# Mutating a nanobody against a START-like domain

The target is a START-like domain-containing protein from Flavobacteriales: MIVMVKFELEYPVKSSVKVLYDSLIDSSKLTEWFCDEITLYDNGKKMEFFWEGSGQLASIVGKKDKQFIRFQWDDDEDDTYFEMRIQIDEITNDVALLITDFAEEDEVEESKMLWDNQIRDLFITLGA

The starting binder is a 112-residue nanobody: EVQLVESGGGLVQAGGSLRLSCVASGIISYDGAYAWYRQPPGNERDWVATINARKKRYADSVKGRFTVSRDNAKNTLYLQMNSLEPEDTATYYCWDYRNGIWGQGTLVTVSS

Backbone model:
Amino acid sequence: MIVMVKFELEYPVKSSVKVLYDSLIDSSKLTEWFCDEITLYDNGKKMEFFWEGSGQLASIVGKKDKQFIRFQWDDDEDDTYFEMRIQIDEITNDVALLITDFAEEDEVEESKMLWDNQIRDLFITLGA
Amino acid sequence: EVQLVESGGGLVQAGGSLRLSCVASGIISYDGAYAWYRQPPGNERDWVATINARKKRYADSVKGRFTVSRDNAKNTLYLQMNSLEPEDTATYYCWDYRNGIWGQGTLVTVSS
Repeated sequence: MIVMVKFELEYPVKSSVKVLYDSLIDSSKLTEWFCDEITLYDNGKKMEFFWEGSGQLASIVGKKDKQFIRFQWDDDEDDTYFEMRIQIDEITNDVALLITDFAEEDEVEESKMLWDNQIRDLFITLGA
Repeated sequence: EVQLVESGGGLVQAGGSLRLSCVASGIISYDGAYAWYRQPPGNERDWVATINARKKRYADSVKGRFTVSRDNAKNTLYLQMNSLEPEDTATYYCWDYRNGIWGQGTLVTVSS
């Protein structure tokens, strides 16, 4: 029995909410930081993400404009997901990108390192 | 130039387990894609498993018995093989999608 552990990451970002959100939902933007190529299915409700020609299909299971997008891998038989959410501090108007993801217990630290590297690439493309 | 070296093969009885390793002379990319293939005697190479940045995939014949993993700090890919069957007898190869290179292989023999 494989145990999946939920984890969250927070990344302060200097970007407008619109520009940041576009980079999370637009397939042409996602290929600048998240993966190499994307194929869209089901009128854009599914995305197949490719890394070096190895593809993995995911469904968009939730989104709200300028707030978040949530994906679930189609070959998973559990209720895990990954989510990218924009948080705005009510007082300072500081913007943060919140990541929620799941990994096997012994892979959580490697998964966090992957997110760290990918988000660094995202921020470079944003000029943040 | 990147090289891949497999190890961990050997002779094992049916129902047994083995853990194969594939050590890269270069860097195993944290966002890269790598695979295990196997070549049964006298046959073509068959895909076994793939690991990419986010997910793992397996051939139907090994699902639930084999697990692919990586340790980026050690530049090593692993294939954990459980509940081995004589049909798993093959030379096992790792493959690097980015560089398009194969390792030299490690022989696994499963006896009944």

The site combines an aromatic, greasy patch on the target (Trp51, Trp73, Leu114, Trp115) with acidic residues, including Glu52, Asp76, Asp101 and Glu107. The nanobody approaches with all three of its binding loops, CDR1 to CDR3. Numbering runs sequentially along each chain, without an antibody scheme.

All structures and binding effects here are computed, not measured. Each variant is built on the best design so far, called the baseline.

## Y97V

Q: The binder's Tyr97, in CDR3, rests against the target's Glu52 and Ser54. Does Y97V show enhanced predicted affinity over the baseline?

A: No, diminished. The variant has no reliable pose, so its contacts are unknown. Valine is probably too short to cover the same surface.

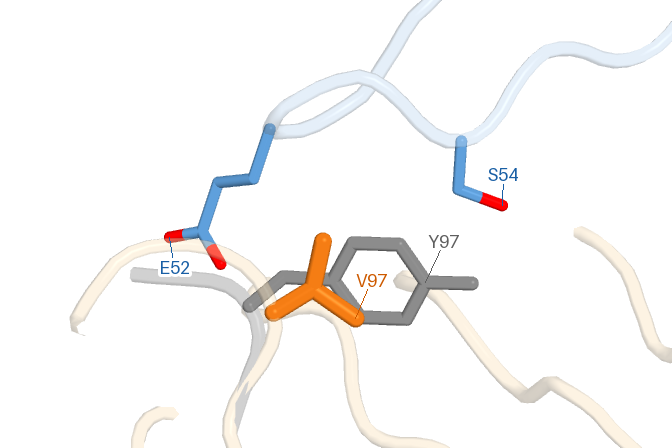
Y97V on the earlier pose near target Glu52 and Ser54, with the old side chain gray, the new one orange and target residues blue. Dashes in these pictures mark polar contacts in a single prediction; only those that persist from model to model count as bonds in the text.

## R98S

Q: Next along CDR3, Arg98 lies against the target's Glu52 and forms a salt bridge with it. Is R98S predicted to bind more tightly than the baseline?

A: No, less tightly, and its placement is uncertain. Serine likely lacks both the reach and the charge to hold that glutamate.

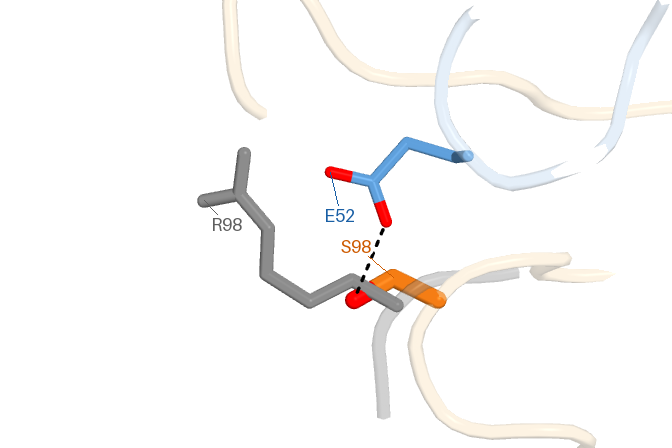
R98S beside target Glu52.

## N52L and K55Q

Q: In CDR2, Asn52 touches target Trp51 and hydrogen-bonds to Ser54, while Lys55 meets target Gln56 and Trp73 and pairs with Asp76. If N52L and K55Q were the only changes, would predicted binding stay the same?

A: No, it would decrease. No dependable pose emerges. Leucine's side chain cannot hydrogen-bond and glutamine is uncharged, but their effects cannot be separated.

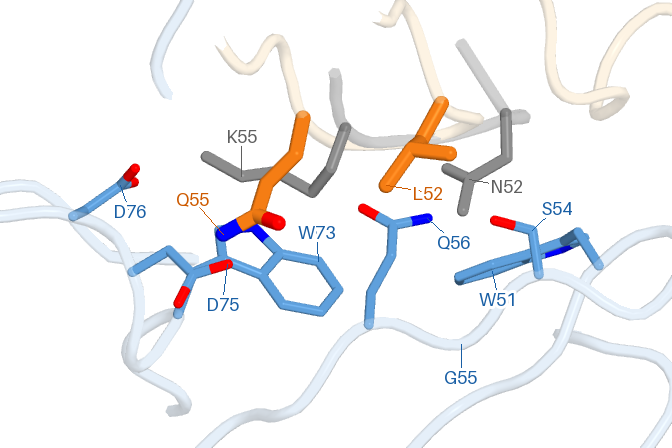
N52L and K55Q near target Trp51, Ser54, Gln56, Trp73 and Asp76.

## A33F

Q: Ala33, in CDR1, hydrogen-bonds to the target's Glu52 through its backbone. Does A33F improve predicted recognition of the target?

A: No, recognition worsens, and the complex cannot be modelled with confidence. Where the backbone comes this close, a phenyl ring may not fit.

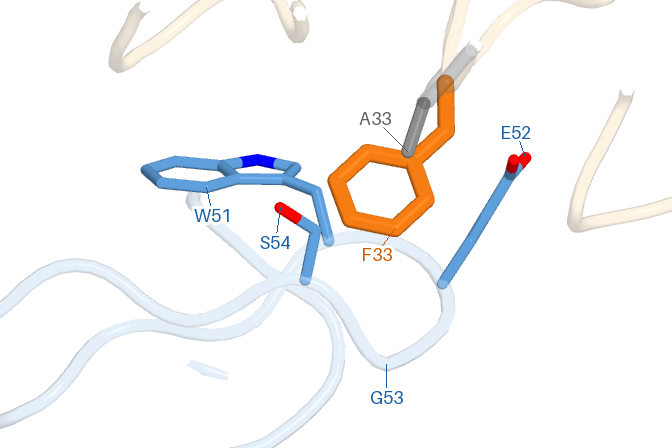
A33F on the earlier pose, beside target Trp51, Glu52, Gly53 and Ser54.

## R54H

Q: CDR2's Arg54 sits among the target's Trp51, Trp73, Leu114 and Trp115, with a salt bridge to Asp101 and a hydrogen bond to Gln118. Does R54H enhance computed affinity?

A: Yes, and it becomes the baseline. His54 gives up the salt bridge but keeps the other contacts and adds packing against target Phe34 and Gln118. Binder Tyr30 also gains a hydrogen bond to target Asp121. A compact polar ring seems to suit this aromatic pocket better than a long, charged chain.

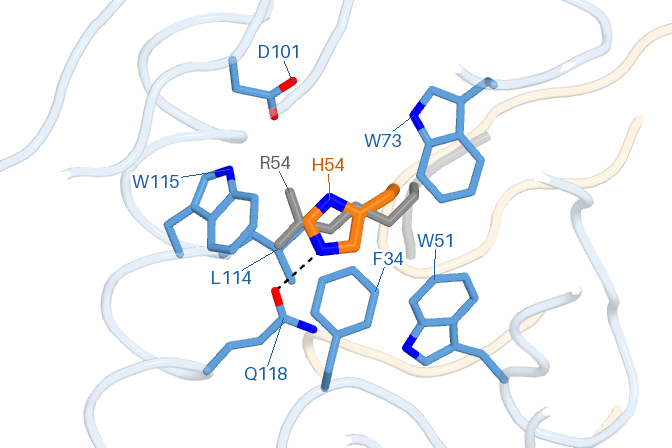
R54H among target Phe34, Trp51, Trp73, Asp101, Leu114, Trp115 and Gln118.

## Y30W and A33P

Q: In CDR1, Tyr30 lies on target Leu114 and Asn117 and bonds to Asp121, while Ala33 makes its backbone bond to target Glu52. Is the Y30W and A33P variant expected to bind more tightly?

A: No, less tightly, with no convincing pose. Tryptophan is bulkier than tyrosine, and proline has no backbone NH to donate. Either could be responsible.

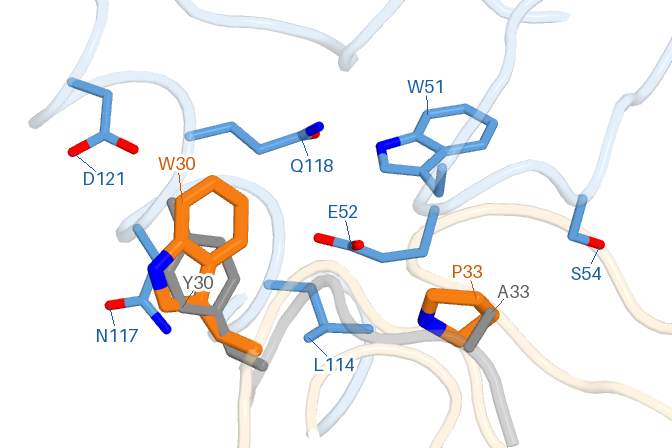
Y30W and A33P near target Glu52, Leu114, Asn117 and Asp121.

## T50Q and R57Y

Q: In CDR2, Thr50 only grazes target Ser54, and Arg57 brushes target Gly55, Gln56 and Asp75. With T50Q and R57Y, would predicted binding stay the same?

A: No, it would fall sharply, leaving the pose unresolved. Such light contacts do not explain so large a drop, though losing a positive charge near an acidic loop may contribute.

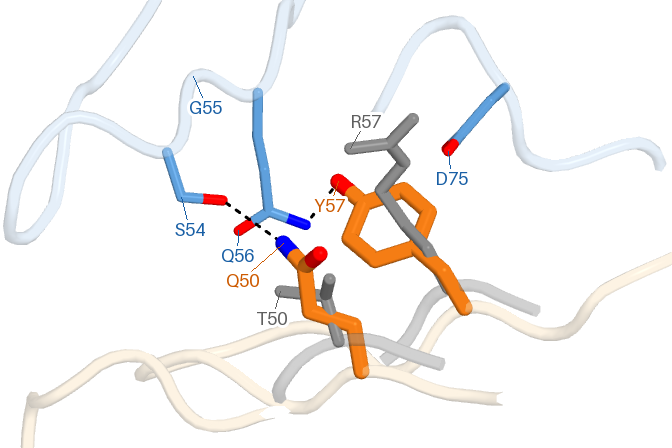
T50Q and R57Y near target Ser54, Gly55, Gln56 and Asp75.

## A53F and R98K

Q: CDR2's Ala53 nestles against target Trp51 and Leu114, and CDR3's Arg98 pairs with target Glu52. Do A53F and R98K improve modelled recognition?

A: No, recognition worsens greatly, and no trustworthy pose is found. Phenylalanine may crowd a tight spot, while lysine keeps the charge but lacks arginine's broad bonding group. The two effects are tangled.

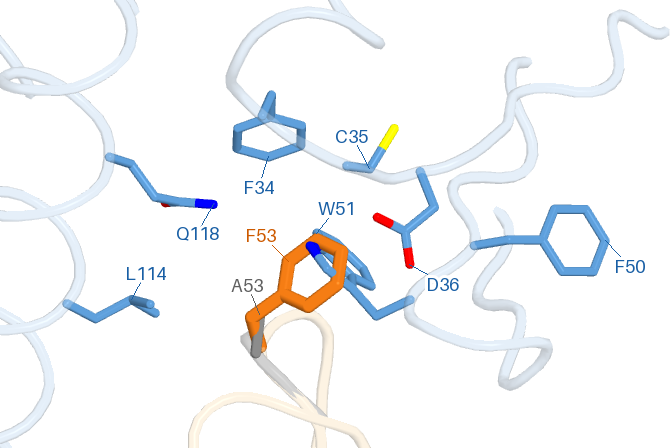
A53F on the earlier pose, near target Phe34, Trp51, Leu114 and Gln118.

## K55L and K56N

Q: The binder's Lys55 touches target Gln56 and Trp73 and now pairs with Asp75 and Asp76. Its neighbor Lys56 pairs with target Glu107. Do K55L and K56N enhance predicted affinity?

A: No, it is diminished, and the binding mode is unclear. Removing both charges beside an acidic surface is a plausible cause, but this does not show that each lysine is needed.

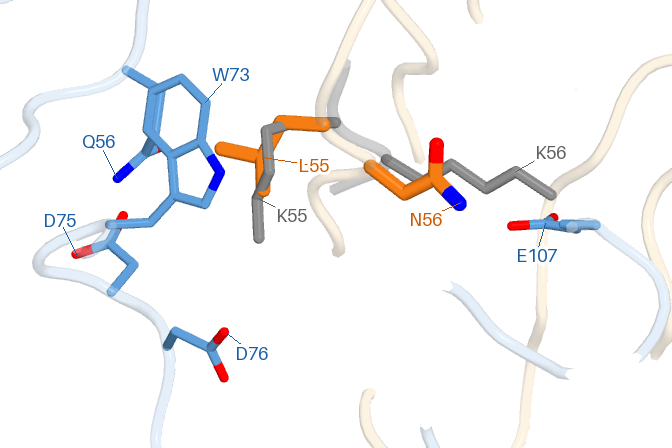
K55L and K56N near target Gln56, Trp73, Asp75, Asp76 and Glu107.

## Y30S

Q: The binder's Tyr30 covers Leu114 and Asn117 on a target helix and bonds to Asp121. Is Y30S predicted to bind more tightly?

A: No, less tightly, and it cannot be placed reliably. Serine keeps a hydroxyl but is probably too small to reach across the helix.

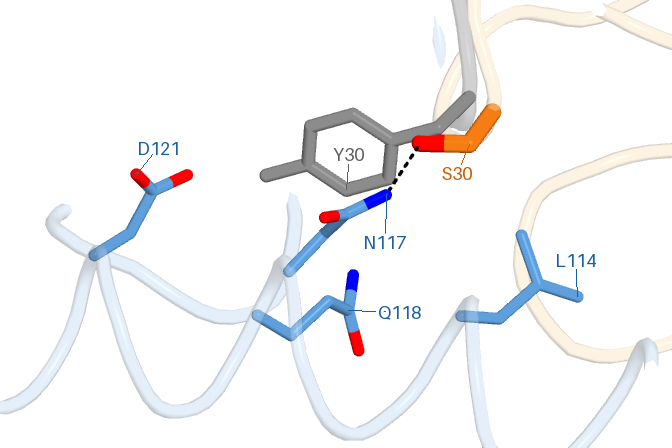
Y30S beside target Leu114, Asn117, Gln118 and Asp121.

## Y30M

Q: Y30M replaces the same tyrosine, which touches target Leu114, Asn117 and Asp121. Would predicted binding stay the same?

A: Yes, roughly, so the baseline stands. Met30 settles against target Met113 and Leu114 without the hydrogen bond, and binder Asp31 no longer sits close to the like charge of target Glu52. Alongside the serine result, this suggests that nonpolar coverage matters more here than the hydroxyl.

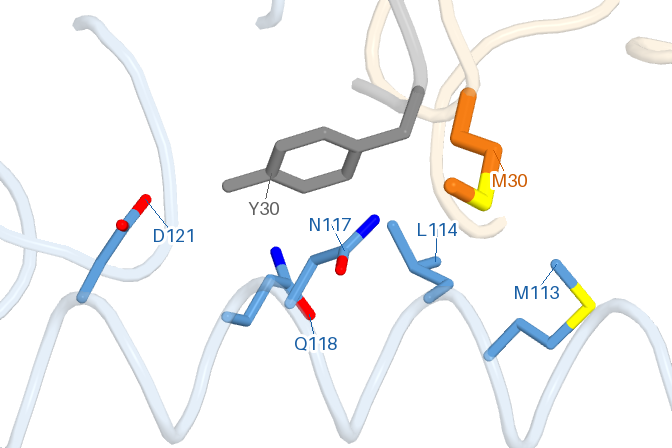
Y30M beside target Met113, Leu114, Asn117 and Asp121.

## N52R

Q: The binder's Asn52 leans on target Trp51 and hydrogen-bonds to Ser54. Does N52R improve predicted recognition?

A: No, recognition worsens, and the pose is in doubt. Even on an acidic target, arginine may be too long for a spot that asparagine fills at close range.

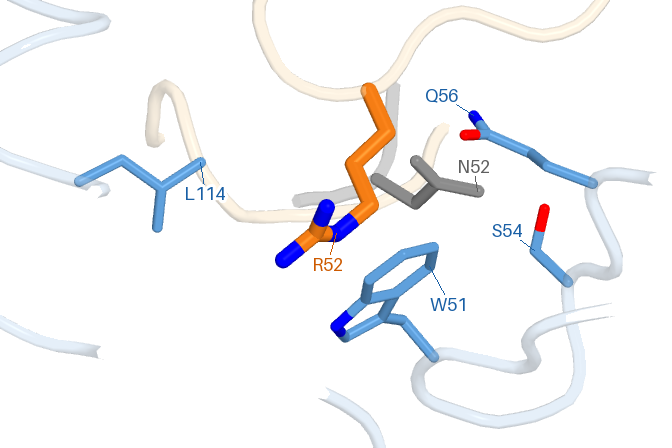
N52R near target Trp51, Ser54, Gln56 and Leu114.

## G32S and K55G

Q: CDR1's Gly32 skims target Glu52, while CDR2's Lys55 contacts target Gln56 and Trp73 and pairs with Asp75 and Asp76. Do G32S and K55G enhance computed affinity?

A: Yes, and both join R54H in the baseline. Ser32 still only skims Glu52, and Gly55 just brushes target Leu114. Elsewhere, binder Lys56 gains a salt bridge to target Glu110, and framework Lys63 reaches target Ile2 and the backbone of Asp75. Binder Asp31 eases away from target Glu52, though Tyr30 loses its bond to target Asp121 and His54 its packing on target Leu114.

Glycine may let CDR2 resettle in a way glutamine and leucine would not, but neither mutation is tested alone.

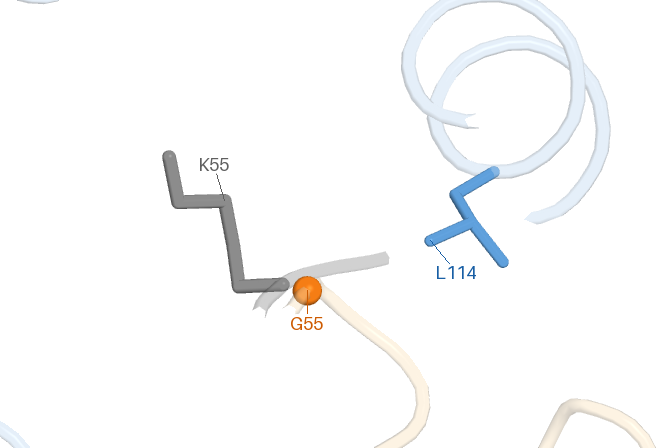
K55G near target Leu114, with the two binders overlaid.

## Y30E and R57D

Q: The binder's Tyr30 now rests on target Asn117, and its Arg57 on target Gln56 and Trp73. Is the Y30E and R57D variant expected to bind more tightly?

A: No, far less tightly, with no credible pose. Both mutations put negative charge near target aspartates, so repulsion is a likely factor, along with lost packing.

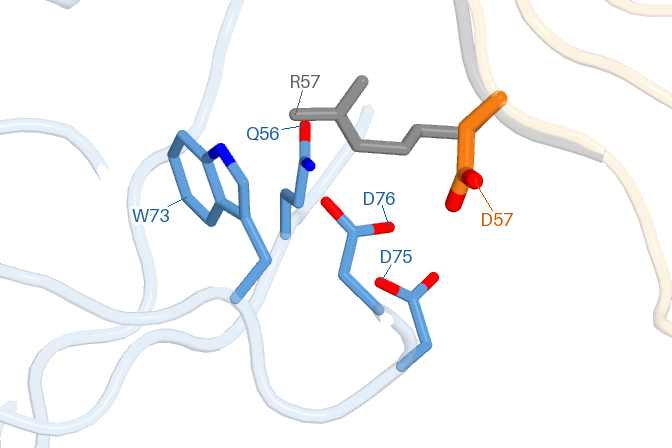
R57D on the earlier pose, near target Gln56, Trp73, Asp75 and Asp76.

## S32K and Y97Q

Q: The binder's Ser32 lightly touches target Glu52, and its Tyr97 lies across target Glu52, Gly53 and Ser54. With S32K and Y97Q, would predicted binding stay the same?

A: No, it would drop steeply, and the pose is undetermined. Losing the ring fits the Y97V result, although lysine could also crowd position 32.

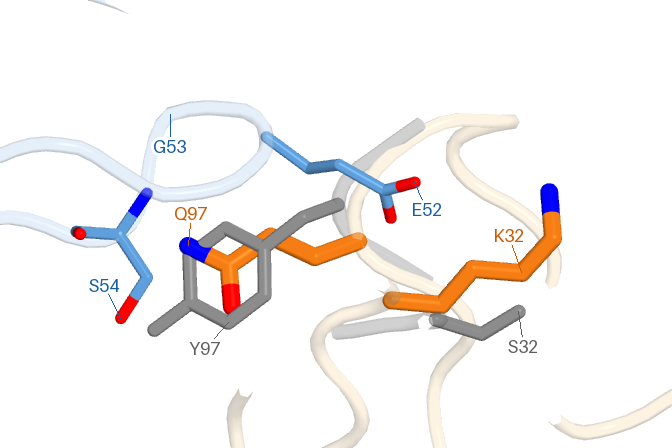
S32K and Y97Q near target Glu52, Gly53 and Ser54.

## N52D and Y58I

Q: In CDR2, Asn52 contacts target Trp51 and Ser54, while Tyr58 sits at the edge of target Glu107. Do N52D and Y58I improve modelled recognition?

A: No, recognition is much worse, and no firm pose appears. Aspartate keeps asparagine's shape but trades a hydrogen-bond donor for negative charge, probably a poor exchange here. Isoleucine's share is unknown.

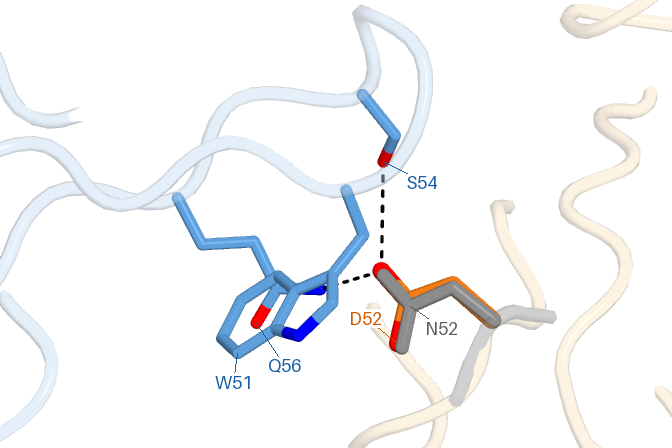
N52D beside target Trp51, Ser54 and Gln56.

## D31K and A33T

Q: In CDR1, Asp31 makes only glancing contact with target Glu52, and Ala33 bonds to that glutamate through its backbone. Do D31K and A33T enhance predicted affinity?

A: Yes, and both are kept. Lys31 forms a salt bridge with target Asp121. Thr33 retains the backbone bond, adds packing and a hydrogen bond with target Glu52, and bonds to the backbone of Trp51.

Elsewhere, binder Tyr30 regains its bond to target Asp121, His54 packs against target Gln118, and Tyr58 bonds to target Glu107. Binder Asn52 loses its bond to target Ser54, and Tyr97 slips off target Glu52. The charge reversal and the small hydroxyl-bearing side chain both look well matched, but their contributions are not isolated.

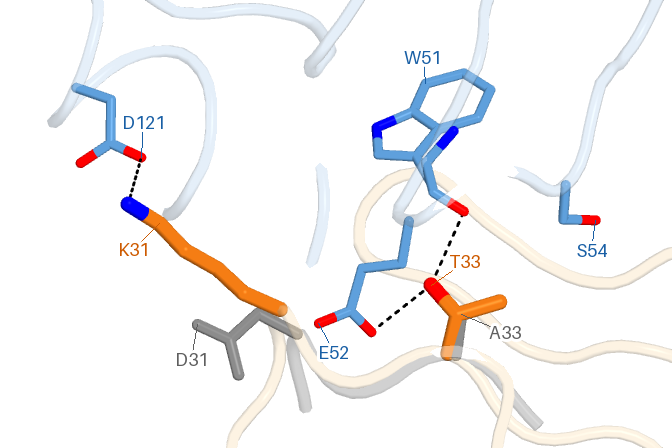
D31K and A33T near target Trp51, Glu52, Ser54 and Asp121.

## The final design

The best design carries D31K, G32S, A33T, R54H and K55G: EVQLVESGGGLVQAGGSLRLSCVASGIISYKSTYAWYRQPPGNERDWVATINAHGKRYADSVKGRFTVSRDNAKNTLYLQMNSLEPEDTATYYCWDYRNGIWGQGTLVTVSS

It is predicted to bind far better than the start, with moderate confidence in the modelled interface.

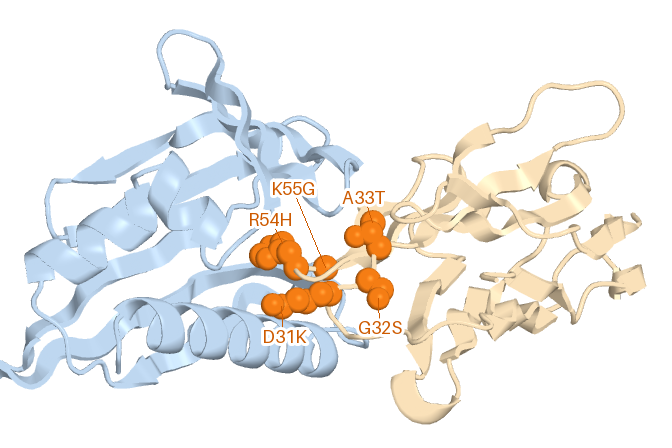
The final complex, with the target pale blue, the binder pale orange and side chains that differ from the start as orange spheres.

## What this target wants

The predictions favor a compact polar ring at binder position 54, in the pocket lined by target Phe34, Trp51, Trp73, Trp115 and Gln118. Nearby, they favor a small residue at binder position 53, glycine at 55, and asparagine at 52, which ends up against target Trp51 and Gln56.

Around that core, they favor positive charges facing the target's acids: Lys31 toward Asp121, Lys56 toward Glu107 and Glu110, Arg57 toward Asp75 and Asp76, and Arg98 toward Glu52. The binder's Thr33 adds close hydrogen bonds, its Tyr97 covers target Ser54, and tyrosine or methionine at position 30 covers target Leu114.

The predictions argue against new acidic residues, bulky side chains at binder positions 33, 52 and 53, and shrinking Tyr30, Tyr97 or Arg98 to something small. Several of these preferences rest on paired mutations and remain tentative. Salt bridges are not always worth keeping, either: predicted binding improves in variants that give up those of the binder's Arg54 and Lys55.